The target is a DUF7668 domain-containing protein from Pseudomonas. Its binding site is a stretch of beta sheet that mixes hydrophobic, small polar and acidic side chains, bordered mostly by loops.

Target sequence: MHVEHKLITKKLHDITDLLASADYESLSNMCNGVRLNTEEIEHAIEEYGETLIPVPWSELTSAIIVEIINSIPKAWSVTCPLWSKAEGKSDLTLELTIIATPSGELTVELDNIHVL

The starting design is an 86-residue helical minibinder: QSRLQRGRRARARAEYRGNLPEFTSLMNRAIALLPPSERALAEQILRDYIQSDAAYPVTEAWVIGLERNNPNPEVRALATRMRGLA

The two are predicted to dock like this:
């Protein structure tokens, strides 16, 4: 879906920018039903040991988005490598579940930040 | 081990695929509990994942669907365990 893809990409952009700026409070507030709390997110990035930078727009628009089969409401699993100053594209990977509300707004669950 | 801790250790990138035998065992147990009409798709998803890391996003999305939506609580529990490995 072209419209949903654009909305998902916008959410991904906002989230990756918040990670790059270390704004974990805004991130936690944005992610409905967050599976990871602020301390876990910060700890994962700290232990990874690199300084995150914004993800280039070309990476966001080509992020892997997979619709979850038979989900009501519609939901998608999104996978996006994060970027660091030292590495550029890194193996530290953001995984999200994005869920359409009945109104058409998207909610986000941050599932994992881990090396793949 | 939490997903976050597993992520941190995977600066040793080969360790991720070290969980494939356990993932396969869990997946086969889940498949055995699925209705017969759903088994062929599940077996194809597993086969694709065994053959290539490139199948990870499709595999993960399918496992998320099992965890969130499957009516059988045993399947949901197996899915949770599989997500802990991936």
């Amino acid at each position: 879906m072209h419209v949903e893809h654009k909305l998902i990409t916008k959410k991904l952009h906002d989230i990756t920018d918040l990670l790059a700026s270390a704004d974990y409070e805004s991130l936690s507030n944005m992610c409905n039903g967050v599976r990871l709390n602020t301390e876990e997110i910060e700890h994962a990035i700290e232990e990874y040991g690199e300084t995150l930078i914004p993800v280039p727009w070309s990476e966001l628009t080509s992020a892997i988005i997979v619709e979850i089969i038979n989900s009501i409401p519609k939901a998608w699993s999104v996978t996006c490598p994060l970027w660091s100053k030292a590495e550029g594209k890194s193996d530290l990977t953001l995984e999200l579940t994005i869920i359409a509300t009945p109104s058409g707004e998207l909610t986000v669950e941050l599932d994992n930040i881990h090396v793949l | 081990q939490s997903r976050l801790q597993r992520g941190r250790r995977a600066r040793a990138r080969a360790e991720y695929r070290g969980n494939l035998p356990e993932f396969t065992s869990l997946m086969n147990r889940a498949i055995a509990l699925l209705p017969p009409s759903e088994r062929a798709l599940a077996e194809q998803i597993l086969r694709d994942y065994i053959q290539s890391d490139a199948a990870y996003p499709v595999t993960e999305a399918w496992v998320i669907g099992l965890e969130r939506n499957n009516p059988n609580p045993e399947v949901r529990a197996l899915a949770t365990r599989m997500r802990g490995l991936a």

Binder helix 3 lies across the sheet, meeting target I64, V66, I68, E95 and E109, while helix 1 reaches target D91 and L116. All structures and outcomes here are computed, not measured. Every mutation is in the binder, and each variant is compared with the running best, initially the starting design.

What does R8->A/A86->G do, trimming side chains in helix 1 and at the C-terminus?

Prediction: The pair is predicted to be harmless. Position 8 has no steady target contact with either side chain, and position 86 only grazes the target near H114, so there seems little to lose. The starting design stays.

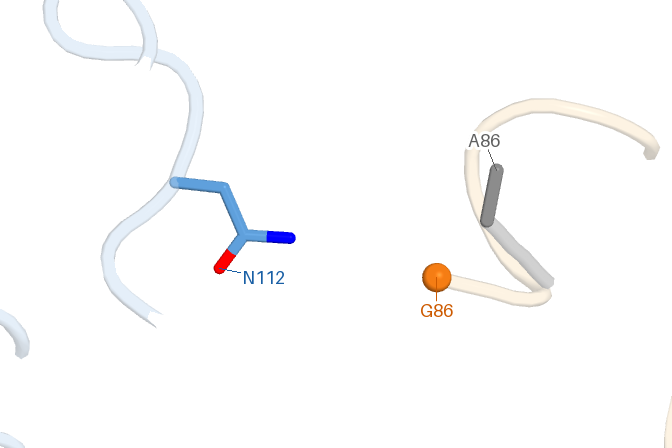
A86->G near target N112, with the old binder laid onto the new pose, the old side chain gray, the new one orange and the target blue. Only one of the repeated predictions is pictured each time, with dashes for its possible hydrogen bonds; the description keeps to bonds found in a majority of the models.

How does I64->F in helix 3 fare?

Prediction: Predicted affinity is far lower. The binder's isoleucine rests against target I68, whereas the phenylalanine variant cannot be placed reliably. The rigid ring may be too bulky to fit between helix and sheet.

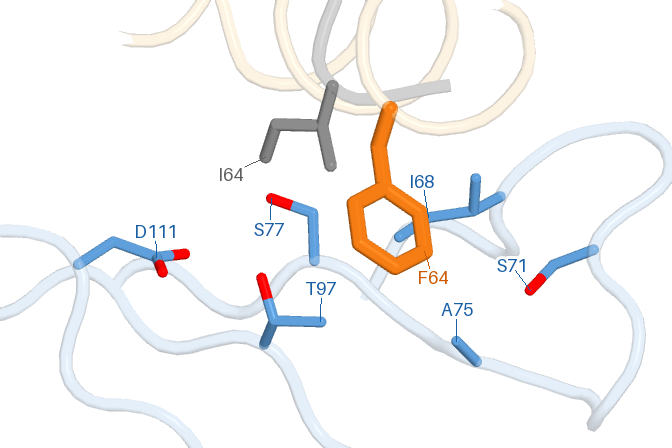
I64->F among target I68, S71, A75, S77, T97 and D111.

What about L41->F in helix 2?

Prediction: It is predicted to be very damaging. Leucine only brushes target I69, yet with phenylalanine no dependable binding pose emerges. So slight a contact does not explain this; the ring might disturb the binder's own packing.

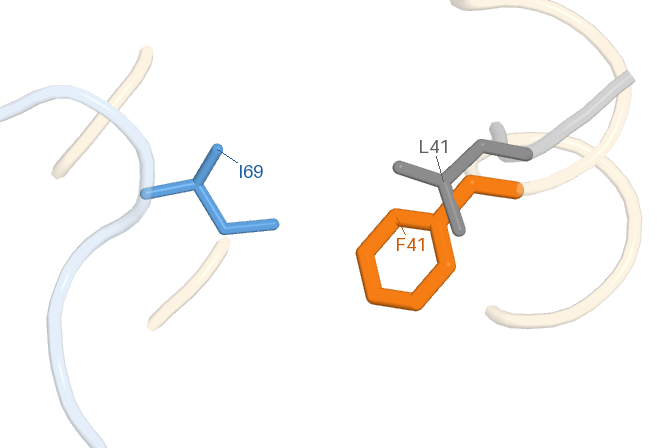
L41->F beside target I69, with the variant laid onto the earlier pose.

What happens when E67->L removes a charge from helix 3?

Prediction: This is predicted to weaken binding greatly. Glutamate sits just within reach of target R35, and leucine leaves the binder's placement uncertain. Opposite charges attract without close contact, so the acid may matter even at that distance.

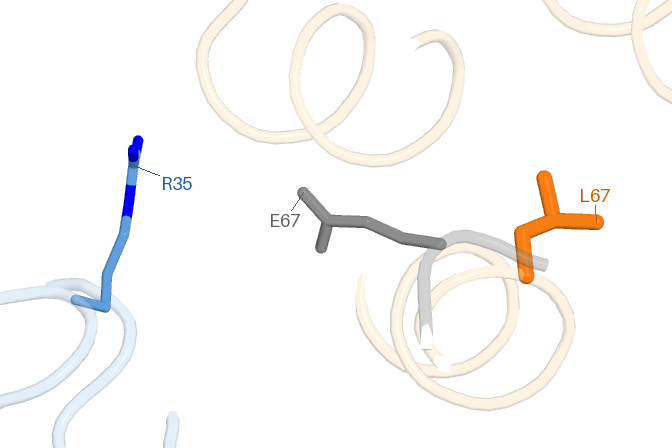
E67->L near target R35.

What comes of E60->D/A86->M, a shorter acid in helix 3 and a longer final side chain?

Prediction: Predicted affinity is much higher, and this becomes the running best. Locally, little changes: binder D60 still faces the like charge of target E95, and M86 only skims target H114. However, the pose shifts, and helix 1 gains hydrogen bonds from Q5 to the backbone of target K89 and from R8 to target Y48. These may explain the gain, but neither mutation can be credited alone.

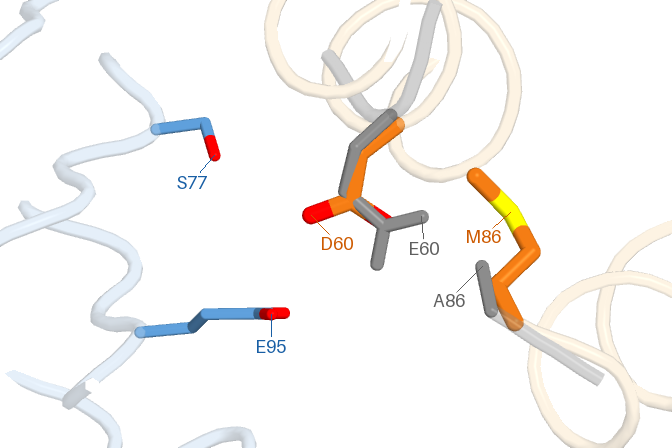
E60->D/A86->M, with target S77 and E95.

How does N69->T/R83->L, in helices 3 and 4, compare?

Prediction: The pair is predicted to be harmful. Binder N69 sits against target S71, while threonine makes only glancing contact with that loop. Leucine at 83 removes a repulsion with target R35, but also gives up packing there and a salt bridge to target D111. Either mutation could be responsible.

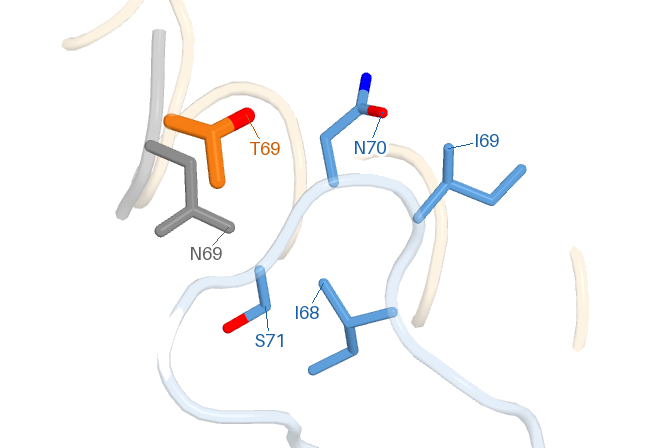
N69->T beside target I68, I69, N70 and S71.

What is the effect of Q1->M/R8->Y, at the N-terminus and in helix 1?

Prediction: Predicted affinity is lower. Position 1 has little contact to lose, but binder R8 now bonds to target Y48 and forms salt bridges with E87 and D91. Tyrosine keeps only the packing against target V115. Binder R9 takes over those polar partners, apparently without making up the loss, and Q5 loses its backbone bond. R8->Y is the likelier cause, though it is not tested alone.

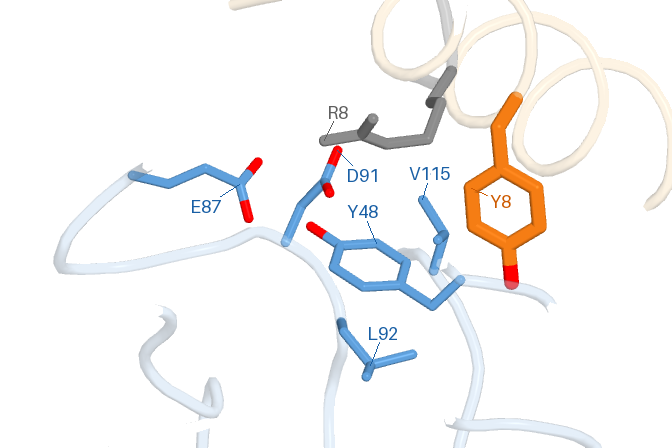
R8->Y among target Y48, E87, D91, L92 and V115.

What if I64->T puts a small polar residue in helix 3?

Prediction: The mutation is predicted to weaken binding sharply. Threonine hardly reaches target I68, where isoleucine fits closely. Together with the phenylalanine result, this suggests a need for a medium-sized hydrophobic side chain.

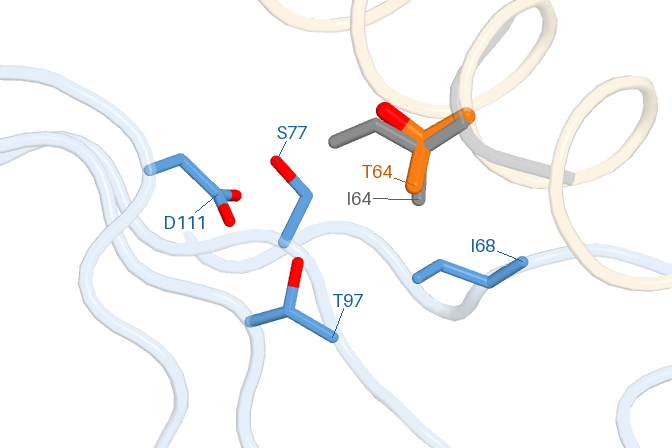
I64->T with target I68, S77, T97 and D111.

Where does Y16->R in helix 1 lead?

Prediction: It is predicted to strengthen binding and joins the running best. In the shifted pose, tyrosine has no lasting contact. Arginine lies against target L116 and hydrogen-bonds to the backbone of V115, while binder R13 gains a bond to the L116 backbone. A long, positive side chain plausibly suits this end of the target chain.

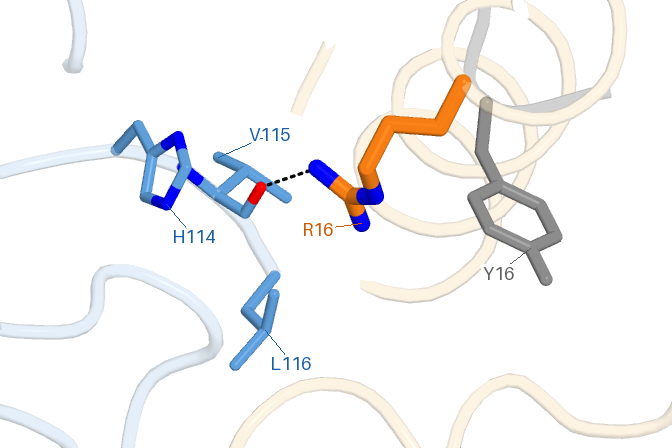
Y16->R beside target H114, V115 and L116.

What does R16->Y/E67->L do across helices 1 and 3?

Prediction: The combination is predicted to be very harmful. It removes the arginine that holds target V115 and L116, and a glutamate that now forms a salt bridge with target R35. No convincing pose remains, in keeping with the earlier single mutations, which favor both R16 and E67.

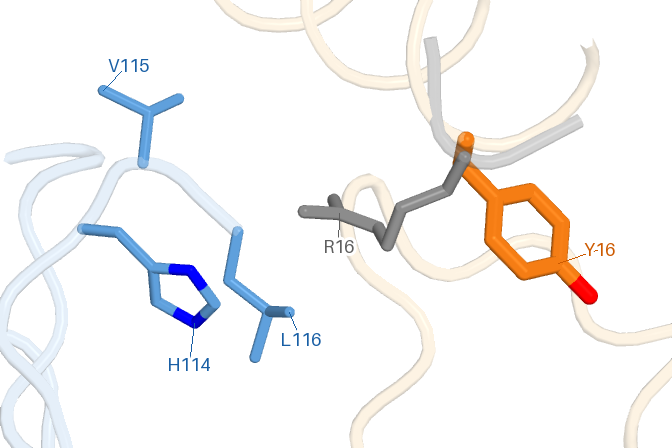
R16->Y near target H114, V115 and L116, with the variant laid onto the earlier pose.

And E67->Y/R68->M, replacing two neighboring charges in helix 3?

Prediction: Predicted affinity falls steeply. Binder E67 and R68 pair with target R35 and E109, respectively. Neither replacement can form a salt bridge, which may be why the modelled complex becomes unreliable, though the two effects cannot be separated.

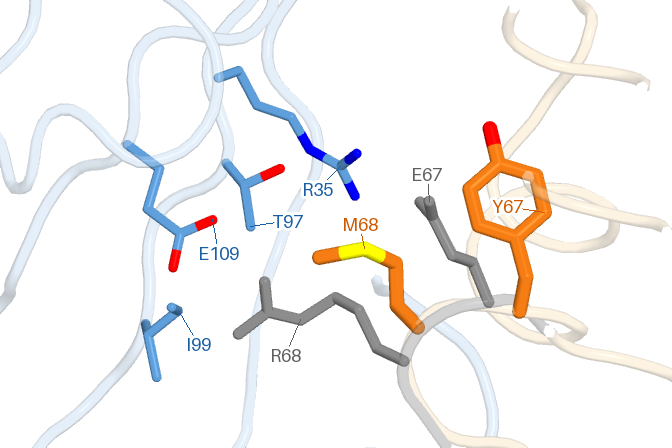
E67->Y/R68->M with target R35, T97, I99 and E109, the variant laid onto the earlier pose.

How does R16->K, exchanging positive residues in helix 1, turn out?

Prediction: The swap is predicted to be tolerated, and the running best keeps R16. Lysine loses the contacts with target V115 and L116, while new ones appear elsewhere, including a salt bridge from binder R8 to target E50. These may compensate, or charge may matter more here than arginine's particular bonds.

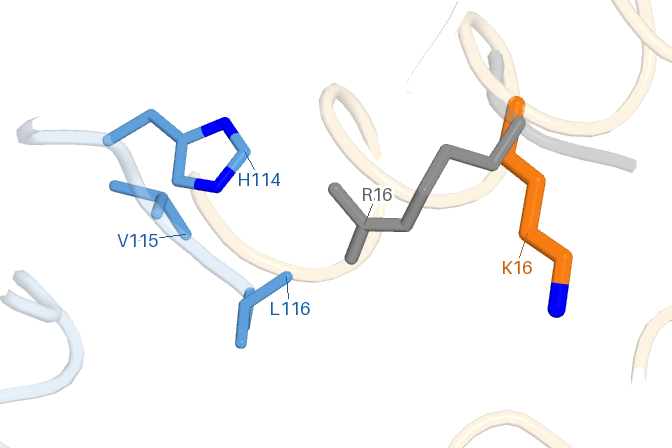
R16->K beside target H114, V115 and L116.

What follows from P57->N, early in helix 3?

Prediction: Predicted affinity is essentially unchanged, so P57 stays. Both side chains lean on target I64. Asparagine adds a hydrogen bond to target T79, but binder R13 loses its bond to target L116, perhaps cancelling any benefit.

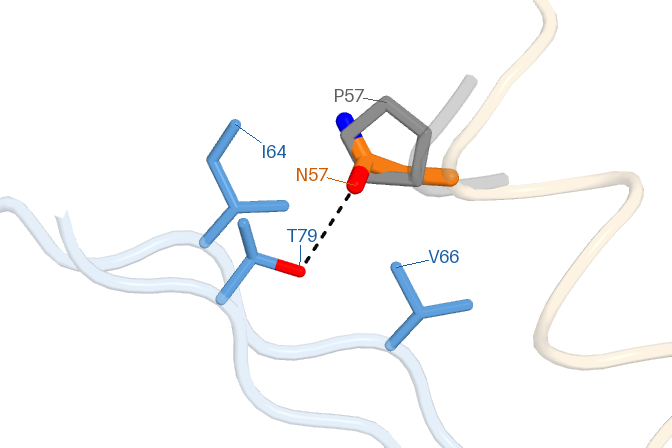
P57->N with target I64, V66 and T79.

What about Q5->K/Y56->N, in helices 1 and 3?

Prediction: This variant is predicted to be highly damaging. Lysine keeps glutamine's contacts with target K89 and D91 but loses E87. Asparagine keeps none of tyrosine's, which include hydrogen bonds to target E95 and H114 and packing against L116. Losing the ring looks the greater cost, though no variant isolates it.

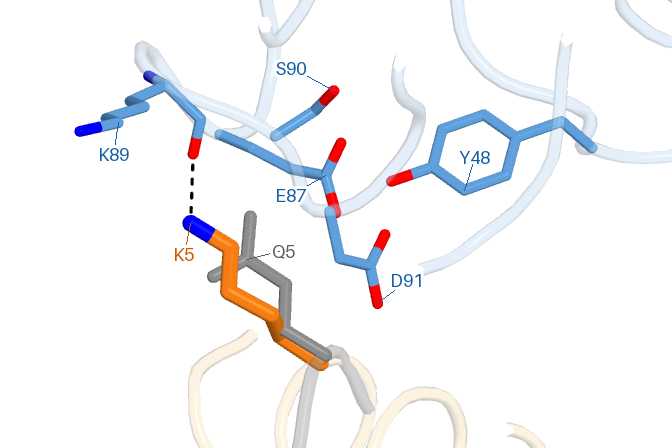
Q5->K among target Y48, E87, K89, S90 and D91.

What happens when D60->K reverses a charge in helix 3?

Prediction: The reversal is predicted to be advantageous and is carried forward. Aspartate, like the original glutamate, puts a negative charge beside target E95. Lysine turns that repulsion into a salt bridge, the likely source of the gain.

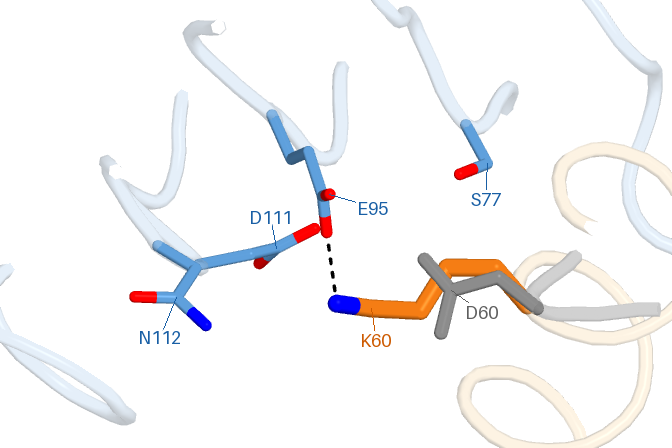
D60->K with target S77, E95, D111 and N112.

How does I64->L, a change of side-chain shape in helix 3, compare?

Prediction: Predicted affinity is about the same, and isoleucine stays. It contacts target R35 and I68, and leucine retains the I68 packing. Size and hydrophobicity seem to count for more than exact branching.

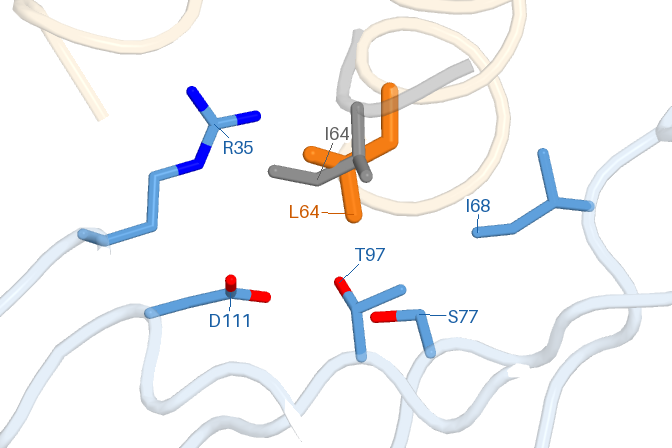
I64->L among target R35, I68, S77, T97 and D111.

The best design overall carries Y16->R/E60->K/A86->M, with a confidently modelled interface and far higher predicted affinity than the start.

Final sequence: QSRLQRGRRARARAERRGNLPEFTSLMNRAIALLPPSERALAEQILRDYIQSDAAYPVTKAWVIGLERNNPNPEVRALATRMRGLM

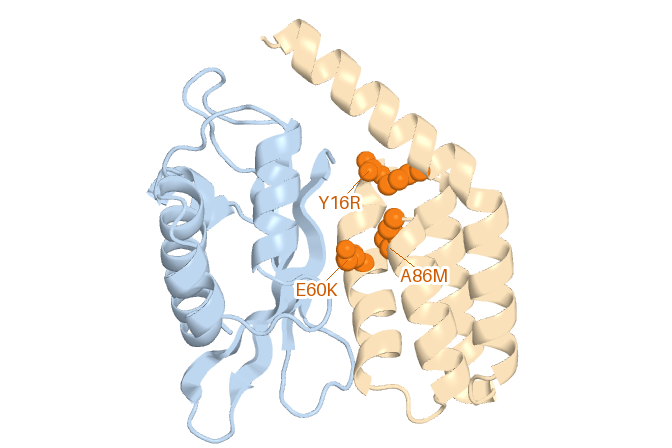
The final complex, with the target pale blue, the binder pale orange and the side chains that differ from the start as orange spheres.

The predictions favor a binder whose helix 3 lays modestly sized hydrophobic residues along the sheet: P57 against target I64, A61 against target V66, and isoleucine or leucine at 64 against target I68. Beside them, they favor tyrosine at 56 and complementary charges, with K60 facing target E95, R68 facing target E109, and E67 near target R35, although that last salt bridge is not always present. Helix 1 supplies a second, polar grip, with Q5 and R8 at the target's acidic E87 and D91 loop and a positive residue at 16 near its C-terminus.

The changes to avoid in the binder are phenylalanine or threonine at 64, phenylalanine at 41, an acid at 60 and a hydrophobic residue at 67. Paired mutations also suggest caution in replacing R8, Y56, R68, N69 or R83.